Variants of a nanobody against a thioredoxin-like fold domain-containing protein

Our target was a thioredoxin-like fold domain-containing protein, or possibly one domain of it: MENKIYMLSTQSCTRCPIVKSQLADKNVDVEYVDVEETPDIAVEHGIMSVPAIIDNRQGDDTVYKGQMECMQFVGTLG

The binder started as this nanobody, numbered sequentially along the chain: EVKLVESGGGLVQPGGSLRLSCAASGRTSAIKHTGWYRQTPGKQRDLVAGISSEGRLDYGDSVKGRFTISRDNTKNTVYLQMNSLKPEDTAVYYCAALLPGYYPWTFPFYWGQGTQVTVSS

The predicted pose of the binder on its target:
């Protein structure tokens, strides 16, 4: 994994758009992952629901699961 | 729900080939992604190759150019052709299918039992 933020979603995820919108307003390098097309990151981290964020900016993989955790994390970004 | 059955594993010399099969039954039309993963003792399962319902392919870096994933929808079977096998390819190979969950924010994985591949002289 590269040193950036990963935003995990599916096309049917009704709660993902709000997290994506808030994250897009931040000045950070984000990779957006459609889990149905590319599920390997979800498998590696045991993630079985969306939205989810993996913060790998420091190479230490911190996982935020669900809308509340994801929105709280996004709120910490500058 | 789906049930996945892997087959085709075995012992092979370096440089040899094997073809793995992953036969699916149950809600097979709902499958969004099928992938091959491999695991050595004490390690996480690593992606080997994946194919999405839209036909997008993905390969792990260490197998690109040597392994090929393909799908036969008439048999509900996904194949992994493994060529130019190396000792480091030795692992248990698992087939996994991703389906939509009951809730739209969930995506359960269904796993096969695994098949052992051993590459050794």
């Amino acid at each position: 994994m590269e040193n950036k933020i990963y935003m995990l979603s599916t096309q049917s995820c009704t709660r993902c758009p709000i997290v994506k919108s808030q994250l897009a307003d931040k000045n950070v390098d984000v990779e957006y992952v459609d889990v149905e097309e590319t599920p390997d990151i979800a498998v590696e981290h045991g993630i079985m629901s969306v939205p989810a964020i993996i913060d790998n900016r420091q190479g230490d993989d911190t996982v935020y699961k669900g809308q509340m955790e994801c929105m709280q994390f996004v709120g910490t970004l500058g | 729900e789906v049930k996945l059955v892997e087959s085709g594993g075995g012992l092979v010399q370096p440089g040899g080939s094997l073809r793995l099969s992953c036969a699916a039954s149950g809600r097979t039309s709902a499958i969004k992604h099928t992938g091959w993963y491999r695991q050595t003792p004490g390690k996480q399962r690593d992606l080997v190759a994946g194919i999405s319902s839209e036909g997008r392919l993905d390969y792990g870096d260490s197998v690109k150019g040597r392994f090929t994933i393909s799908r036969d929808n008439t048999k509900n079977t996904v194949y992994l052709q493994m060529n130019s096998l190396k000792p480091e390819d030795t692992a248990v190979y698992y087939c996994a299918a991703l389906l939509p969950g009951y809730y739209p924010w969930t995506f359960p994985f269904y796993w096969g039992q695994g098949t052992q591949v051993t590459v050794s002289s």

Every structure and outcome that follows was predicted by a model, and none was measured in an experiment.

The first mutant carried F107→M, in the binder's CDR3. The phenylalanine lay against target residues V35, A42, I47, M48, S49 and V50, and shared a backbone hydrogen bond with M48. The modelled interaction got weaker than in the starting design, which remained the current lead. The mutant could not be placed reliably on the target, so we can only infer that flexible methionine suited this largely hydrophobic patch less well.

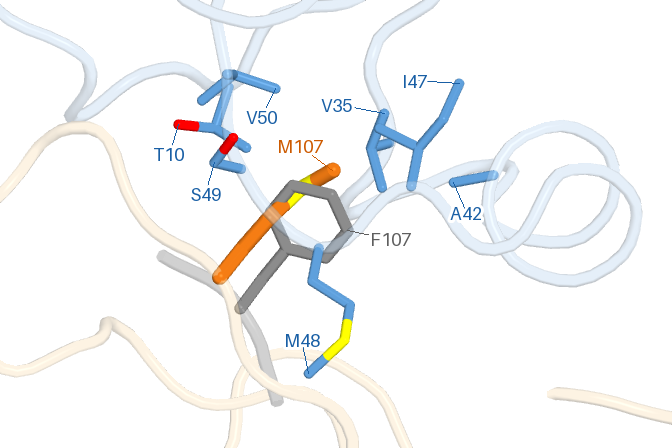
F107→M, with the old side chain in gray, the new one in orange, and target residues including V35, I47 and M48 in blue. Here and below, any dashes link polar atoms that lie close in one sampled model; some don't hold up in repeat predictions, and the text doesn't count them.

Next came K32→H, in CDR1, where the lysine rested against the target's E36. This mutant was a poorer predicted binder. Its position on the target was uncertain, but histidine is shorter than lysine and mostly uncharged, which may have made it a less suitable neighbour for a glutamate.

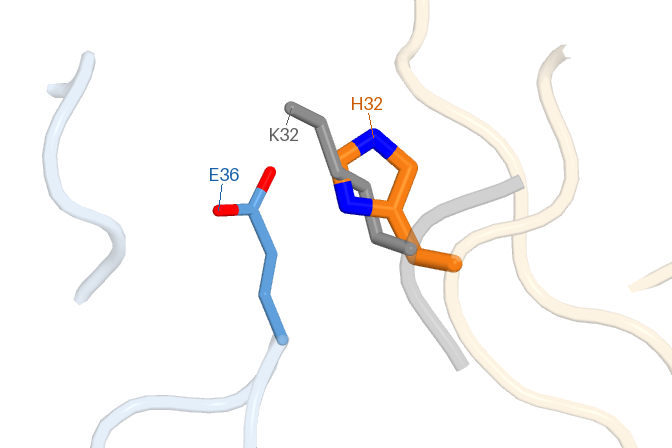
K32→H beside the target's E36.

In CDR2, E54→D shortened a glutamate that only grazed the target's E37. The result was expected to be a weaker binder. No dependable arrangement of the complex emerged. Possibly aspartate, with the same negative charge on a shorter arm, had less freedom to turn away from the acidic target surface.

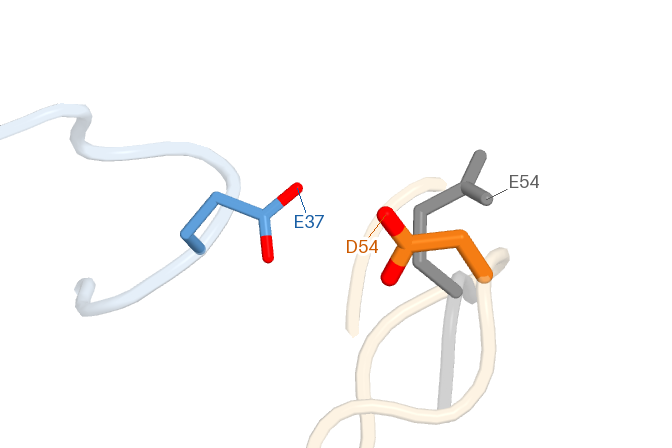
E54→D beside the target's E37.

Back in CDR3, F107→W enlarged the ring that sat on the target's V35, A42 and the loop from I47 to V50. The modelled interaction got much weaker. There was no trustworthy structure to inspect, though a reasonable guess is that tryptophan's double ring was too large for the space.

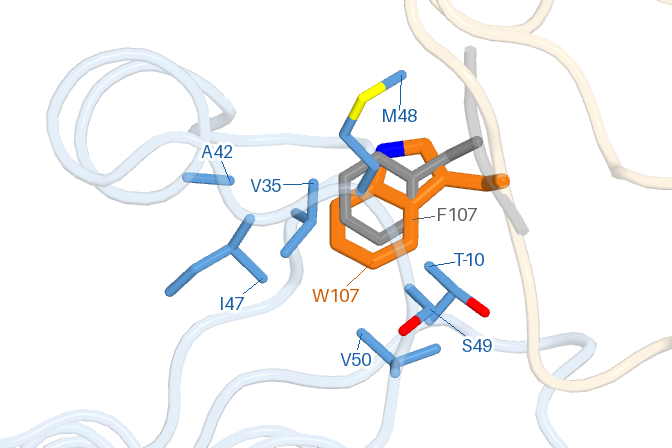
F107→W among target residues including V35, A42, I47 and M48.

The edit S52→H replaced a CDR2 serine that touched the target's E37 and hydrogen-bonded to it. That gave a poorer predicted binder. The new contacts could not be established, but a ring probably could not fit and bond where the small hydroxyl had.

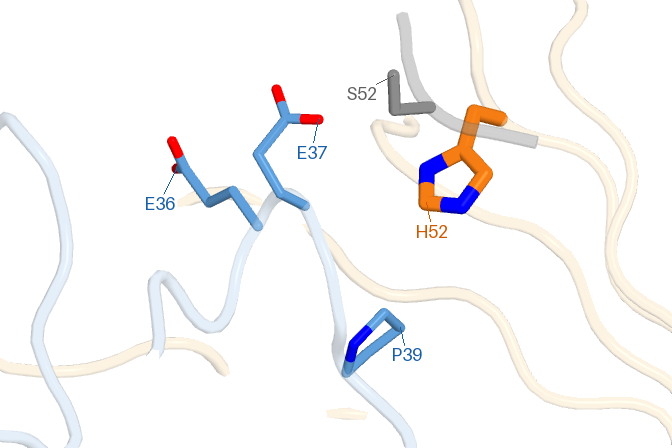
S52→H with the target's E36, E37 and P39.

With P108→S, the change fell on a CDR3 proline that had no consistent contact with the target. The modelled interaction got stronger, and this mutant became the current lead, so later mutants inherited the edit. The serine only brushed the target's M48, while binder L98 lost its contact with target E36, and binder F107 its contact with target V50. These contacts do not explain the gain. Perhaps removing proline's backbone constraint let the loop settle more comfortably.

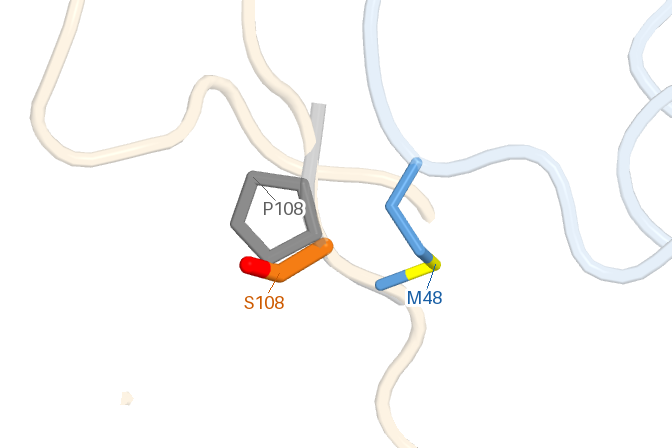
P108→S near the target's M48.

The next mutant added R56→S, at a CDR2 arginine in marginal contact with the target's E37. It was expected to bind about as well as the current lead, and the edit was not kept. The serine hydrogen-bonded to E37, but the binder's E54 now sat close to that same target glutamate. Repulsion between the acids may have cancelled the benefit of the bond.

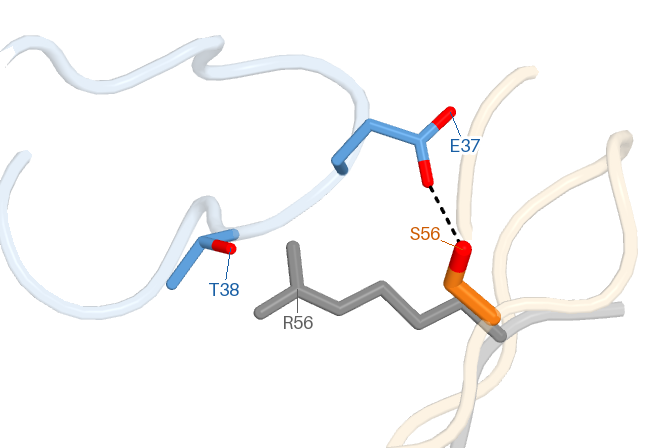
R56→S with the target's E37 and T38.

Then S52→R put a long, positive side chain in place of the serine that hydrogen-bonded to the target's E37. This was a far poorer predicted binder, with no convincing placement on the target. Taken with the histidine mutant, it suggested that position 52 had room only for something small, even when the larger residue offered a complementary charge.

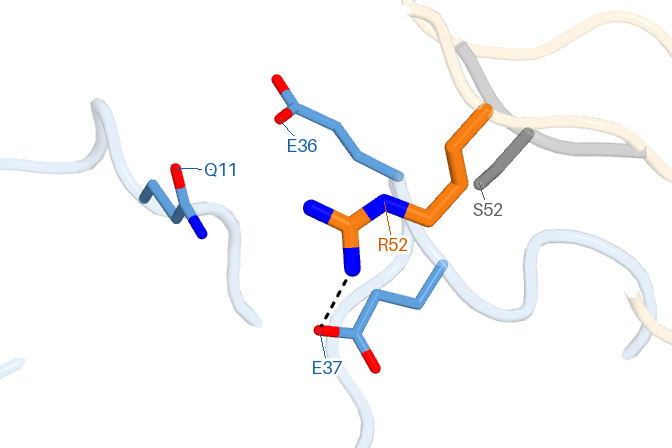
S52→R with the target's Q11, E36 and E37.

Near the base of CDR3, L98→M exchanged a leucine that leaned on the target's V35. The modelled interaction was essentially unchanged, and leucine stayed. Methionine reached both V35 and E36 of the target. It seems that a hydrophobic side chain of similar volume could do the same job, and that the extra contact was worth little.

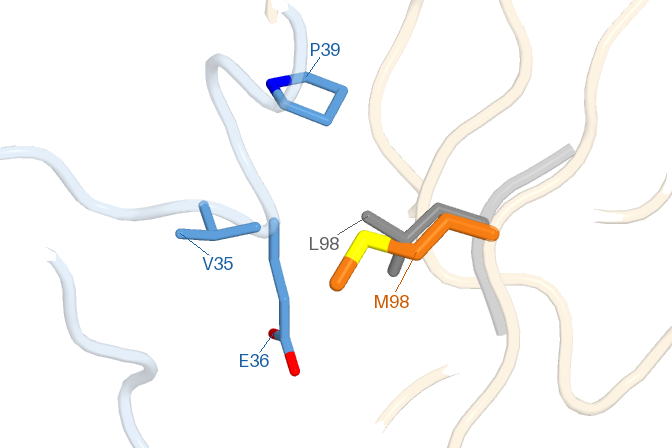
L98→M with the target's V35, E36 and P39.

The edit F107→W then returned, now alongside serine 108. Here the phenylalanine touched the target's V35, A42, I47, M48 and S49, with its backbone bonded to M48. The mutant was expected to be a weaker binder than the current lead. Tryptophan reached target T10 and V50, but lost A42 and the backbone bond. Binder Y37 also came away from target V43, and binder L98 from target V35. The larger ring apparently made room for itself by displacing other parts of the interface.

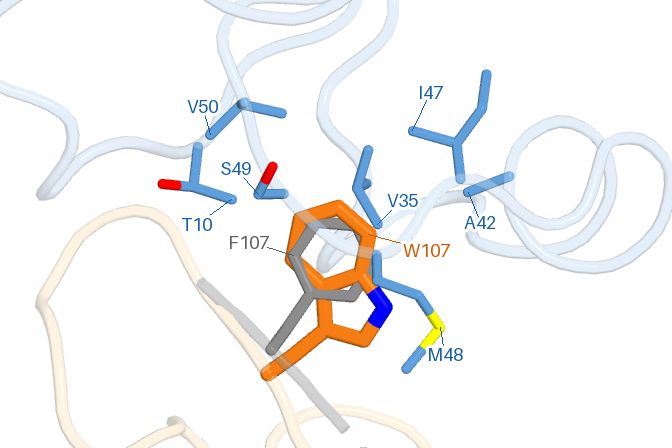
F107→W among target residues including T10, V35, M48 and V50.

At the same position, F107→I set a smaller, branched side chain in place of the ring that spanned the target's V35, A42 and I47 to S49. The modelled interaction held about level, and phenylalanine was retained. Of those partners isoleucine kept only M48, backbone bond included, while binder L98 regained target E36. That bond may have mattered more than broad side-chain contact. Methionine had been tried with proline still at 108, so it was not directly comparable.

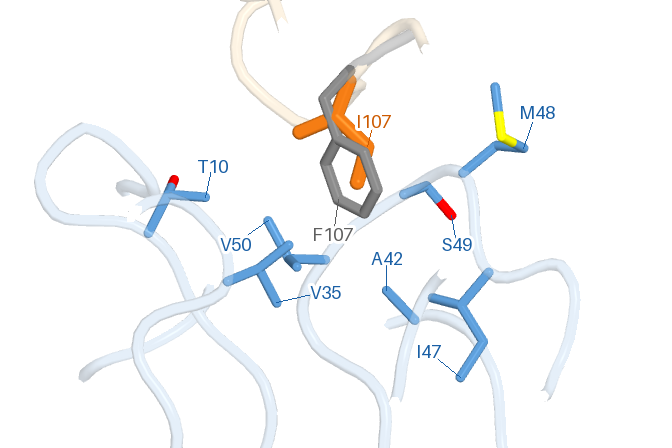
F107→I among target residues including V35, I47, M48 and S49.

Next, E54→T changed the CDR2 glutamate that skimmed the target's E37. This mutant was a better predicted binder and took over as the current lead, carrying E54→T/P108→S. Threonine both nestled against E37 and hydrogen-bonded to it. The likely reason was that a neutral hydrogen-bond donor had replaced a negative charge facing an acid, something the earlier aspartate could not offer.

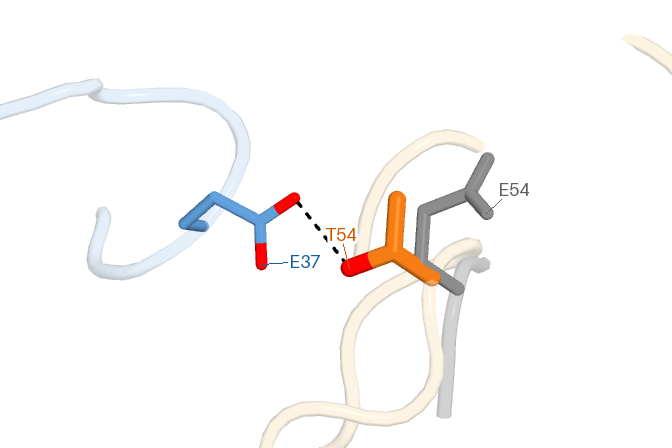
E54→T beside the target's E37.

In CDR1, H33→W replaced a histidine lying against the target's P39. The modelled interaction got stronger, and the current lead became H33→W/E54→T/P108→S. Tryptophan stayed on P39, and the binder's framework residue Y37 now touched the target's D40 and hydrogen-bonded to it. Proline rings sit well on aromatic faces, so the broader ring may have seated the binder better against this helix.

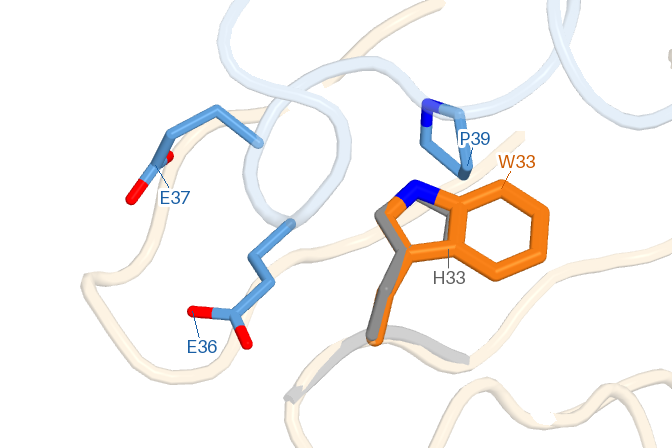
H33→W with the target's E36, E37 and P39.

The edit W105→S removed a large CDR3 side chain from a residue that, in the current lead, held the target's V50 through a hydrogen bond between backbones. The mutant was neither a better nor a poorer predicted binder, and was set aside. Serine preserved the bond and also made contact with V50. This position apparently contributed mainly through its backbone.

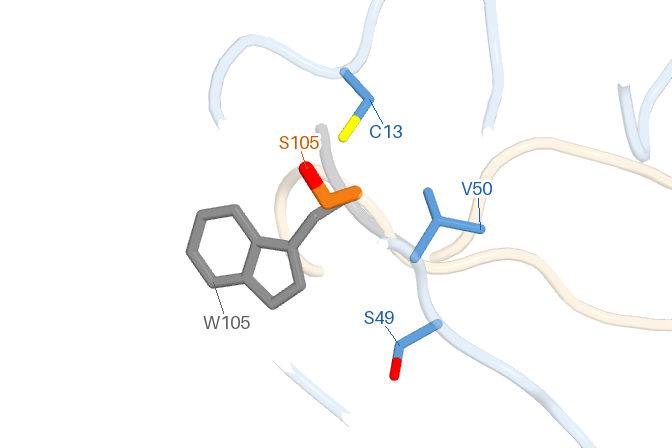
W105→S with the target's C13, S49 and V50.

Further along CDR3, F109→A trimmed a phenylalanine that covered the target's P39 and V43. This was expected to be a much weaker binder. The complex could not be modelled with confidence, but a methyl group presumably could not bridge those hydrophobic residues, which lie a helical turn apart.

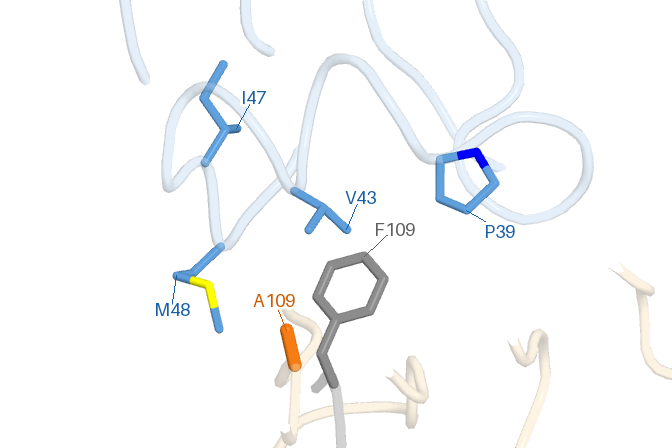
F109→A with the target's P39, V43, I47 and M48.

With L98→Y, an aromatic ring replaced the leucine, which by now touched both V35 and P39 of the target. The modelled interaction became far weaker. Yet tyrosine kept both partners and added target E36, so the contacts alone do not account for it. Since methionine had been tolerated, the rigid bulk or the polar hydroxyl may have been the problem.

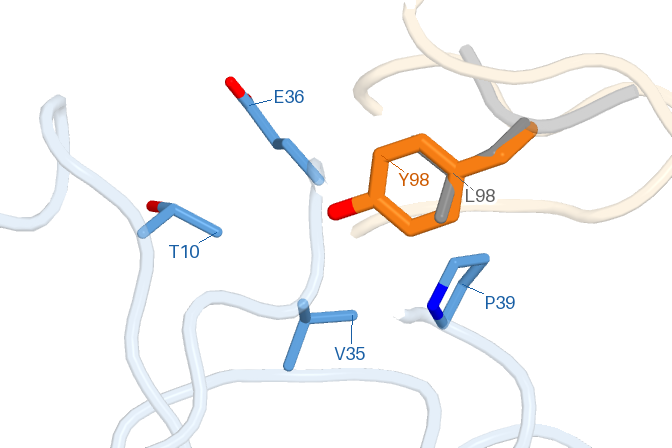
L98→Y with the target's T10, V35, E36 and P39.

Another mutant carried P104→Y, at a CDR3 proline that only just reached the target's S12. Its modelled interaction was much the same as the current lead's, so proline remained. The tyrosine made a hydrogen bond involving the backbone with target S12, and both touched and hydrogen-bonded to target T14. Such bonds may simply have replaced ones otherwise made with water.

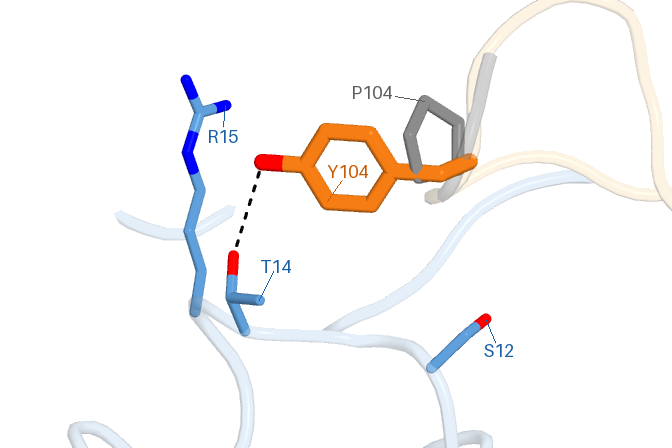
P104→Y with the target's S12, T14 and R15.

In CDR1, K32→R swapped the lysine resting on the target's E36 for arginine. This gave a comparable predicted binder, and the edit was not carried forward. Arginine lay against E36 as lysine had. Set beside the histidine result, this suggested that either long, positive side chain suited the position.

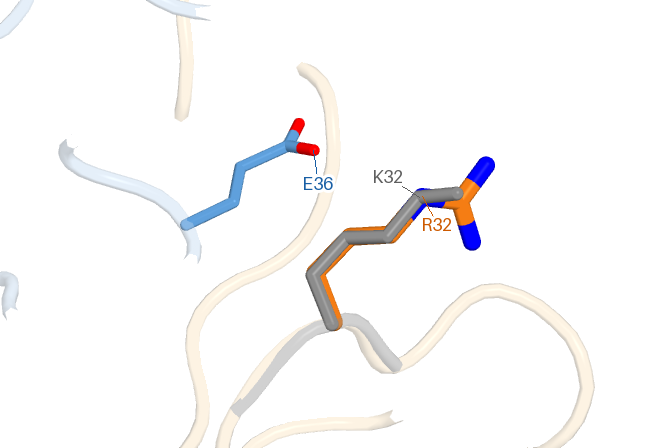
K32→R beside the target's E36.

The best design overall was therefore H33→W/E54→T/P108→S. It had a confidently modelled interface and was expected to be a far stronger binder than the starting design.

Its sequence was: EVKLVESGGGLVQPGGSLRLSCAASGRTSAIKWTGWYRQTPGKQRDLVAGISSTGRLDYGDSVKGRFTISRDNTKNTVYLQMNSLKPEDTAVYYCAALLPGYYPWTFSFYWGQGTQVTVSS

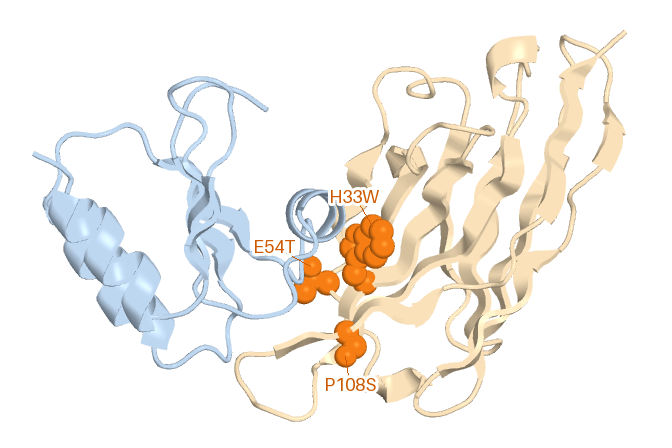
The whole final complex, with the target in pale blue, the binder in pale orange and the side chains of H33→W/E54→T/P108→S as orange spheres.

So what did this target want from a binder? On its helix, the predictions favored aromatic cover: binder W33 on P39, F109 across P39 and V43, and the framework's Y37 and W111 on V43, with Y37 also bonded to D40. Along the target's acidic loop, they favored small hydroxyl side chains at binder positions 52 and 54, facing E37, and lysine or arginine at 32, facing E36. Over the target's V35, a medium-sized hydrophobic residue suited binder position 98.

The predictions also favored a CDR3 whose backbone paired with the target's M48 and V50, through binder positions 107 and 105. Serine was preferred to proline at 108, and with it in place either phenylalanine or isoleucine served at 107. The substitutions tried at binder positions 56, 104 and 105 made little difference.

The things to avoid in the binder, by these predictions, were bulk at 52, an acid at 54, histidine at 32, tyrosine at 98, tryptophan and probably methionine at 107, and trimming the ring at 109 to alanine.